# Reshaping a minibinder against a BACK domain-containing protein

The target is a BACK domain-containing protein from Protopolystoma xenopodis, possibly a single domain of it: MEQDEDFLTLSADQLQQLVSSDKLCVSEEQVLDAVLRWLRHDPVGRQAEAPRLCSRVRFALLPRDCLLHLSRSEEFLTEQPWCKDFLIEALTYHLLPWEERRRIGSDRVKPRAPVGRPKLKK

The starting design is an 85-residue minibinder: SLEKILKALKKAVKALKDVAKEDDGDGDDDSDDIEDLIELAELLLAIMKKMIKSGDDDDSEDDVKMIKKIAKAIAKEAKKIKKKR

The predicted pose of the binder on its target:
Amino acid sequence: MEQDEDFLTLSADQLQQLVSSDKLCVSEEQVLDAVLRWLRHDPVGRQAEAPRLCSRVRFALLPRDCLLHLSRSEEFLTEQPWCKDFLIEALTYHLLPWEERRRIGSDRVKPRAPVGRPKLKK
Amino acid sequence: SLEKILKALKKAVKALKDVAKEDDGDGDDDSDDIEDLIELAELLLAIMKKMIKSGDDDDSEDDVKMIKKIAKAIAKEAKKIKKKR
């Protein structure tokens, strides 16, 4: 409760600044989860902030599991017109050949700083 | 145009679900990939239904183009999974 309370008490501006950072040492699904938990804590008062906060999430970097949970658990969010562009971006990245992925802005597919993910290493 | 793509995608989803039922007994990595593809296809279906309801494709010409390509990619993946049979 205490750890969750500190995070949930941030203002929208403070949260946006936090989740905009390339220096976060968390996965992109943790970034999305943080945004969604923050929104759900006061959905009536915070829903207007959803577009700008979600725009800071790099939907192309979300794993398939995360996208599936979003489609099932956050229908009220995914029904919003502004969300469909992010979802199409993610589907493009996961399902289309490299030629189509190149159309996504490089900033939107750049991993954040050292997330302990295994990479294609030698 | 979106309606045609929607119908084709629904067929692909049904085919994937039928394959997933046949493989349910194994529970291997291929089963998880099939379920993931089904869920991604259902997400795309939801997006397309919203766009058809709005009736305004002109604002999202790039989105319609990308949706068509994504639906084709899903159908291609579905065929690959069936060929493994």
């Amino acid at each position: 409760m205490e750890q969750d309370e500190d995070f949930l008490t941030l203002s929208a501006d403070q949260l946006q600044q936090l989740v905009s950072s390339d220096k976060l040492c968390v996965s992109e699904e943790q970034v999305l989860d943080a945004v969604l938990r923050w929104l759900r804590h006061d959905p009536v008062g915070r829903q207007a902030e959803a577009p700008r906060l979600c725009s800071r999430v790099r939907f192309a970097l979300l794993p398939r599991d995360c996208l599936l949970h979003l489609s099932r658990s956050e229908e009220f969010l995914t029904e919003q017109p502004w969300c469909k562009d992010f979802l199409i971006e993610a589907l493009t990245y996961h399902l289309l050949p490299w030629e189509e992925r190149r159309r996504i802005g490089s900033d939107r597919v750049k991993p954040r700083a050292p997330v302990g993910r295994p990479k294609l290493k030698k | 145009s979106l309606e045609k793509i929607l119908k084709a995608l629904k067929k692909a989803v049904k085919a994937l679900k039928d394959v997933a039922k046949e493989d349910d007994g194994d529970g291997d990595d291929d089963s998880d990939d099939i379920e993931d593809l089904i869920e991604l296809a259902e997400l795309l279906l939801a997006i397309m239904k919203k766009m058809i309801k709005s009736g305004d494709d002109d604002d999202s010409e790039d989105d319609v183009k990308m949706i068509k390509k994504i639906a084709k990619a899903i159908a291609k993946e579905a065929k690959k999974i069936k060929k493994k049979r």

The site is mostly helical. The target's Leu68, Leu87, Ile88, Leu91, Thr92, Leu95 and Leu96 offer a largely nonpolar surface, accompanied by charged residues such as Arg64, Arg72, Lys84, Asp85 and Glu100. The binder meets it with helices 2 and 3.

All structures and binding effects described here are computed, not measured in a laboratory. Each variant is compared with the template, the best design so far, and every replacement is in the binder.

## 1. Ile47→Trp and Ala73→Trp

With Ile47→Trp in helix 2 and Ala73→Trp in helix 3, predicted binding is much weaker. In the template, Ile47 nestles against the target's Lys84, Leu87 and Ile88, while Ala73 grazes target Leu95 and Leu96. The variant has no reliable docking arrangement, perhaps because one or both bulky rings lack room. The starting design remains the template.

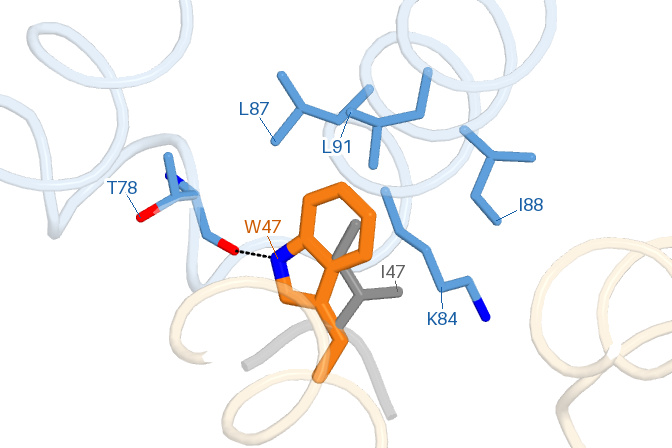
Ile47→Trp near target Lys84, Leu87 and Ile88, with the old side chain gray, the new one orange and target residues blue. Only one of the repeated predictions is pictured each time, with dashes for its possible hydrogen bonds; the text counts only contacts that most of the models share.

## 2. Lys50→Ser and Ile70→Val

Predicted affinity increases with Lys50→Ser and Ile70→Val. In helix 2, Lys50 rested against target Glu79, whereas Ser50 hydrogen-bonds to target Lys84. In helix 3, the shorter Val70 gives up target Leu91 but keeps Thr92, Leu95 and Leu96.

The binder also shifts. Its Asp36 moves away from the like-charged target Asp65 and pairs with target Arg64, while its Ala41 reaches target Leu95 and its Ile74 loses that contact. The smaller side chains may let the helices settle better. This variant becomes the template.

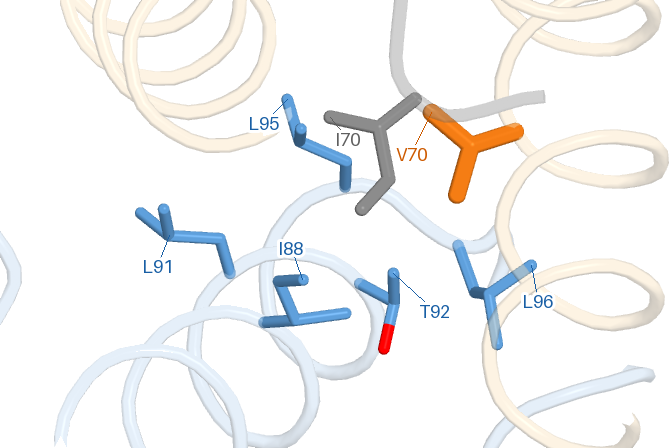
Ile70→Val beside target Leu91, Thr92, Leu95 and Leu96.

## 3. Glu39→Tyr and Ile47→Trp

Combining Glu39→Tyr and Ile47→Trp in helix 2 is predicted to be highly deleterious. Glu39 lay against target Leu68, and Ile47 against target Lys84, Leu87 and Ile88, but the variant cannot be placed with confidence. Trp47 has now appeared in both such failures, which suggests crowding there, although Tyr39 may contribute. Neither is kept.

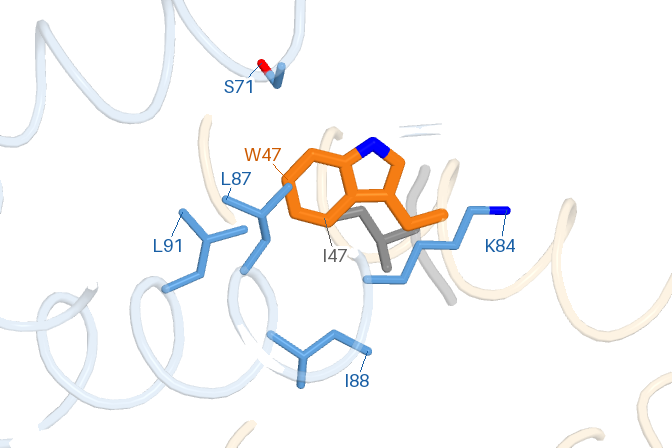
Ile47→Trp among target Ser71, Lys84, Leu87, Ile88 and Leu91.

## 4. Ala41→Lys and Val70→Trp

Ala41→Lys together with Val70→Trp lowers predicted affinity sharply. Both original side chains touch target Leu95, and Val70 also meets target Thr92 and Leu96. No dependable complex emerges. A long, charged lysine and a large tryptophan probably fit poorly in this close, nonpolar space, so the template stands.

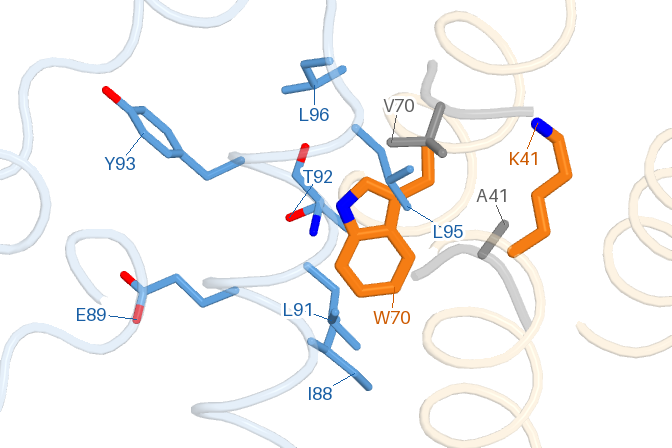
Val70→Trp and Ala41→Lys near target Thr92, Leu95 and Leu96, with the variant laid onto the earlier design's pose.

## 5. Glu39→Val and Met51→Phe

For Glu39→Val and Met51→Phe, both in helix 2, predicted binding is far weaker. Val39 keeps target Leu68 and adds Arg64, and Phe51 touches target Lys84 and Ile88 just as methionine did. The binder shifts, however: its Leu40, Ala41 and Leu43 lose target Leu68, Leu95 and Ser71, respectively, while contacts form elsewhere, including a salt bridge from its Glu42 to target Arg72. The new seating may be poorer, but these exchanges do not clearly explain so large a drop. The pair is discarded.

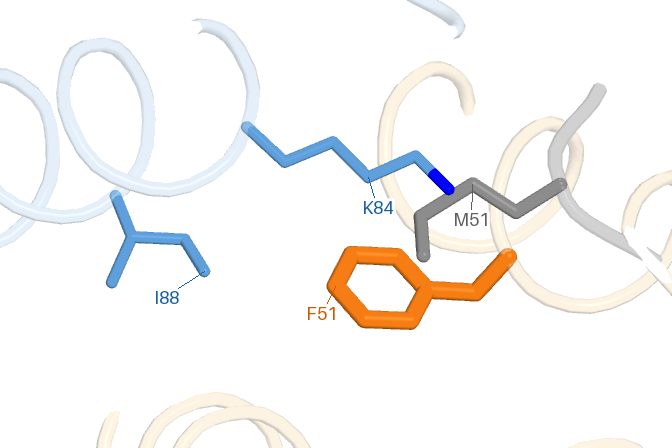
Met51→Phe beside target Lys84 and Ile88, with the old binder laid onto the new pose.

## 6. Met51→Arg and Asp63→Thr

The pair Met51→Arg and Asp63→Thr is predicted to be beneficial. Where methionine offered only packing against target Lys84 and Ile88, Arg51 forms a salt bridge with target Asp85. In helix 3, Asp63 sat near that same negative charge and against target Ile88, which the neutral Thr63 only brushes. Binder Met48 takes over from binder Ile67 in contacting target Ile88.

Adding attraction and removing repulsion around one acidic residue plausibly explains the gain, though the two effects cannot be separated. Both replacements enter the template.

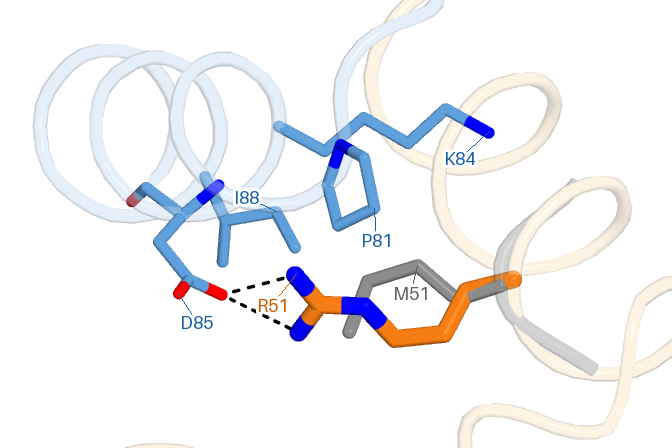
Met51→Arg near target Pro81, Lys84, Asp85 and Ile88.

## 7. Leu44→Ser and Thr63→Asp

Predicted affinity decreases steeply with Leu44→Ser and Thr63→Asp, and the binder's placement becomes uncertain. Leu44, in helix 2, covered target Ile88, Leu91 and Thr92, which a small polar serine is unlikely to do. Asp63 may restore the repulsion with target Asp85, but earlier templates docked despite it, making Ser44 the likelier culprit. The template is unchanged.

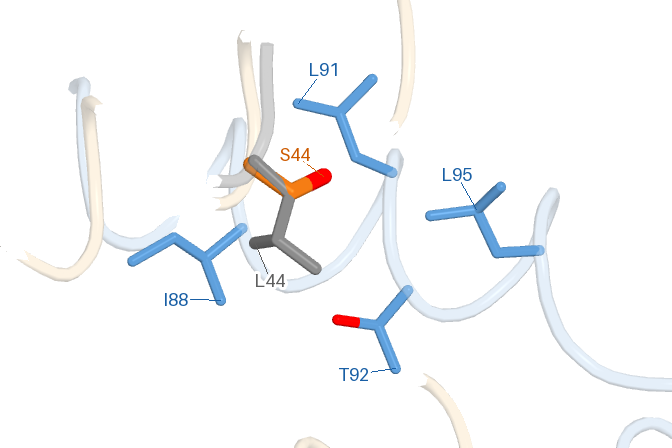
Leu44→Ser facing target Ile88, Leu91, Thr92 and Leu95.

## 8. Leu40→Ala and Lys69→Met

With Leu40→Ala in helix 2 and Lys69→Met in helix 3, predicted binding is weaker. Leu40 spanned target Arg64, Leu68, Leu91 and Leu95, but alanine reaches only Arg64 and Leu95. Met69 touches target Leu96 instead of forming lysine's salt bridge with target Glu100. Either the thinner packing or the lost charge pair could be responsible, and neither replacement is retained.

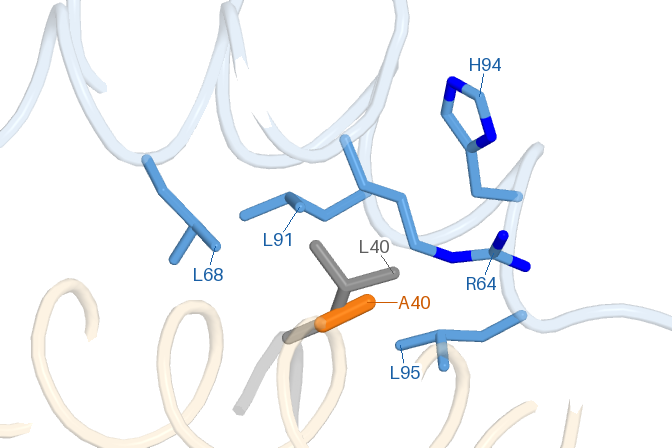
Leu40→Ala near target Arg64, Leu68, Leu91 and Leu95.

## 9. Glu39→Tyr and Leu44→Trp

Introducing Glu39→Tyr and Leu44→Trp is predicted to be strongly deleterious. Tyr39 keeps the contact with target Leu68. Trp44 retains target Ile88 and Leu91, reaches Leu95 and hydrogen-bonds to Thr92. Yet binder Ala41 loses target Leu95, and binder Val70 loses target Thr92 and Leu96. The large ring may be propping its neighbours away from the surface, although losing the acid at position 39 could also matter. The template stays.

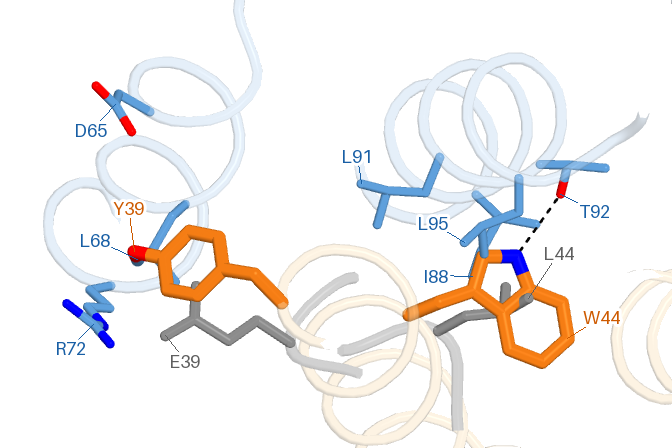
Leu44→Trp and Glu39→Tyr with target Leu68, Arg72, Ile88, Leu91, Thr92 and Leu95.

## 10. Asp56→Glu and Asp58→Arg

Asp56→Glu and Asp58→Arg, in the loop between helices 2 and 3, make predicted binding stronger. Asp56 only skimmed target Pro81, and Asp58 had no lasting contact. Both new side chains rest against that proline, with Glu56 forming a salt bridge to target Lys84 and Arg58 to target Asp85. Longer side chains with complementary charges appear to recruit the loop into the interface. This variant is the new template.

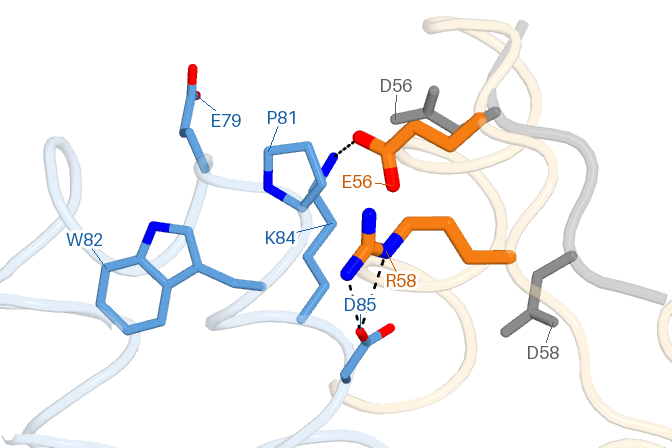
Asp56→Glu and Asp58→Arg beside target Pro81, Lys84 and Asp85.

## 11. Ile34→Ala and Asp36→Glu

Ile34→Ala and Asp36→Glu, in helix 2, are together predicted to be neutral. Position 34 makes no regular contact with the target in either form. Glu36 makes a salt bridge with target Arg64, which Asp36 only grazes in this template. An exposed ion pair may gain little over interacting with water. The pair is not adopted.

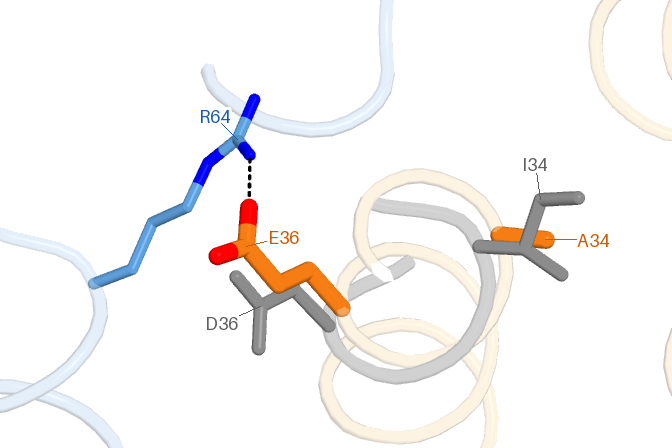
Asp36→Glu and Ile34→Ala, shown with target Arg64.

## 12. Lys65→Arg and Lys68→Arg

Predicted affinity is essentially unchanged by Lys65→Arg and Lys68→Arg in helix 3. Both preserve the charge, and neither position engages the target steadily before or after. Binder Met66 loses its contact with target Thr92, with no evident cost. The template keeps its lysines.

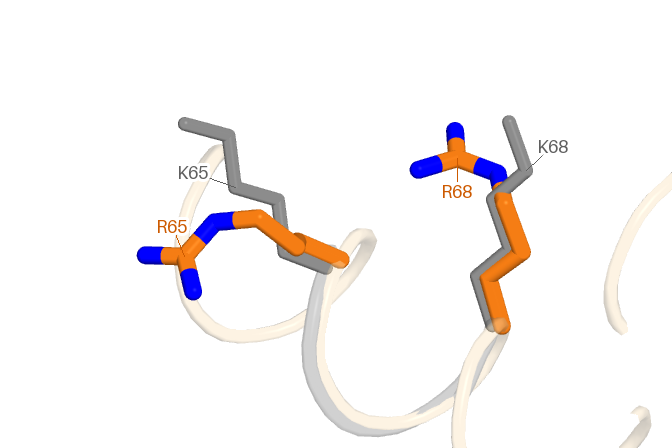
Lys65→Arg and Lys68→Arg, with no target residue close enough to be drawn.

## 13. Asp33→Glu and Asp36→Glu

With Asp33→Glu and Asp36→Glu in helix 2, predicted binding stays about the same. Asp33 had no stable partner and Asp36 only a glancing one, whereas both glutamates form salt bridges with target Arg64. As in variant 11, pairing with this arginine seems to add little. Neither replacement is carried forward.

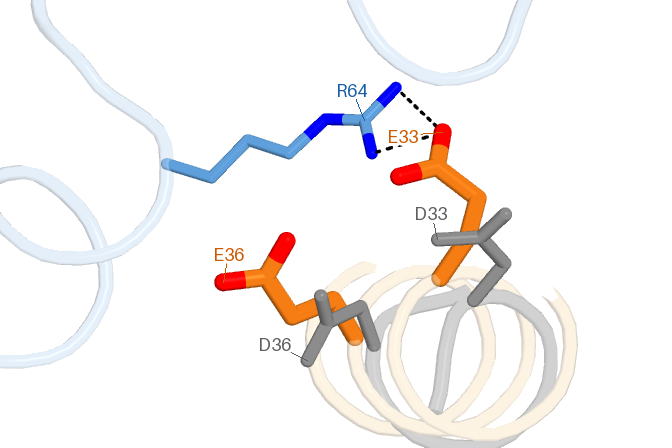
Asp36→Glu and Asp33→Glu near target Arg64.

## 14. Leu44→Ser and Ser54→Trp

Leu44→Ser with Ser54→Trp, both in helix 2, greatly decreases predicted affinity. In this template Leu44 contacts target Ile88, Leu91, Thr92 and Leu95, while Ser54 just reaches target Lys84. As in variant 7, no trustworthy binding arrangement is found. The shared Ser44 points to lost nonpolar packing, though Trp54 cannot be cleared. The variant is set aside.

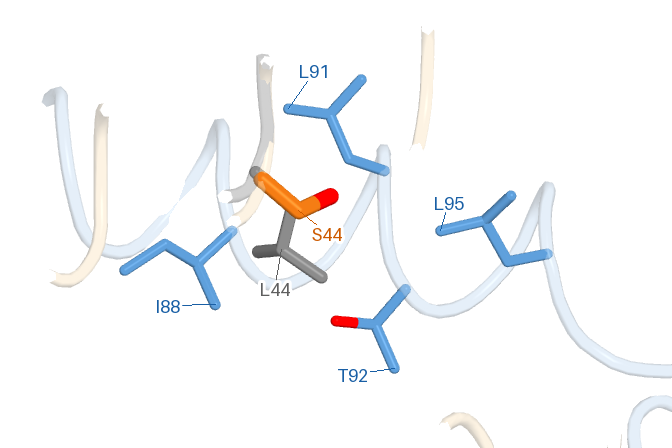
Leu44→Ser opposite target Ile88, Leu91, Thr92 and Leu95.

## 15. Leu44→Met and Lys69→Tyr

Predicted binding is weaker with Leu44→Met and Lys69→Tyr. Met44 keeps target Leu91, Thr92 and Leu95 but loses Ile88, as does binder Met48. Tyr69 trades the salt bridge with target Glu100 for contact with target Leu96, echoing variant 8. Leucine's branched shape, lysine's charge or both may matter, and the template retains them.

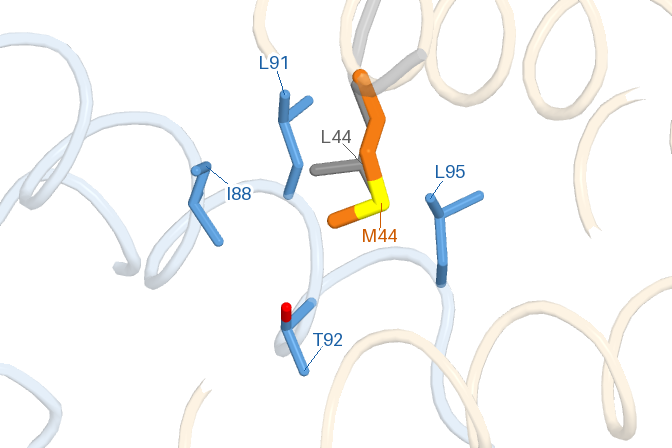
Leu44→Met near target Ile88, Leu91, Thr92 and Leu95.

## 16. Ala41→Ser and Leu43→Gln

The helix 2 replacements Ala41→Ser and Leu43→Gln are predicted to be roughly neutral. Ser41 touches target Leu95 more lightly than alanine did, and binder Met66 loses target Thr92. Gln43 preserves leucine's contacts with target Leu68, Ser71 and Leu91 and adds a hydrogen bond to Ser71. That polar partner may be why glutamine is tolerated. The template is unchanged.

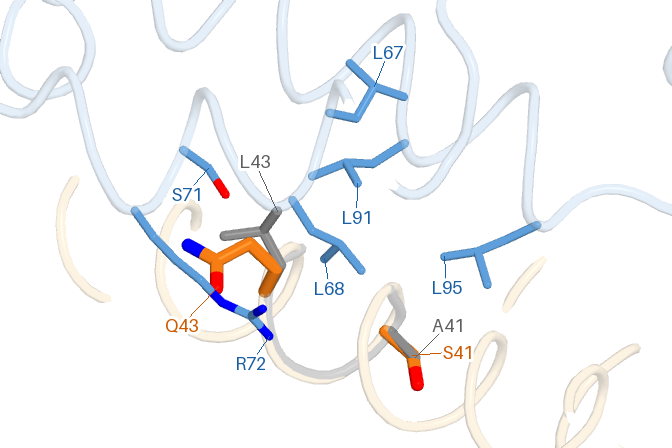
Leu43→Gln and Ala41→Ser with target Leu68, Ser71, Leu91 and Leu95.

## The resulting design

Variant 10 is the best overall, combining Lys50→Ser, Met51→Arg, Asp56→Glu, Asp58→Arg, Asp63→Thr and Ile70→Val. Its interface is modelled with confidence, and its predicted binding is much stronger than the starting design's.

Its sequence is: SLEKILKALKKAVKALKDVAKEDDGDGDDDSDDIEDLIELAELLLAIMKSRIKSGEDRDSEDTVKMIKKVAKAIAKEAKKIKKKR

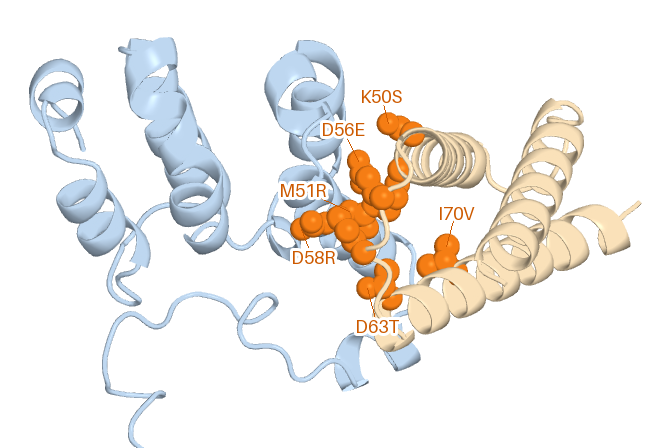
The whole final complex, with the target pale blue, the binder pale orange and side chains that differ from the start as orange spheres.

## What this target wants from a binder

Because replacements came in pairs, preferences at single positions are inferences. The predictions favor an aliphatic core, with binder Leu40, Leu44, Ile47 and Val70 covering the target's surface from Leu68 through Leu87, Ile88 and Leu91 to Leu95 and Leu96. Binder position 41 appears to need a small side chain, while position 43 accepts leucine or glutamine beside target Ser71.

Around that core, the predictions favor matched polar partners: binder Ser50 and Glu56 for target Lys84, binder Arg51 and Arg58 for target Asp85, and an uncharged residue at binder position 63. Binder Lys69 and Glu39, which pair with target Glu100 and Arg72, look worth keeping, since every variant replacing either has weaker predicted binding. Extra salt bridges to target Arg64 bring no predicted gain.

The predictions disfavor tryptophan in the closely packed core, shrinking binder Leu40 or Leu44, a long charged side chain at binder position 41, and an acid facing target Asp85.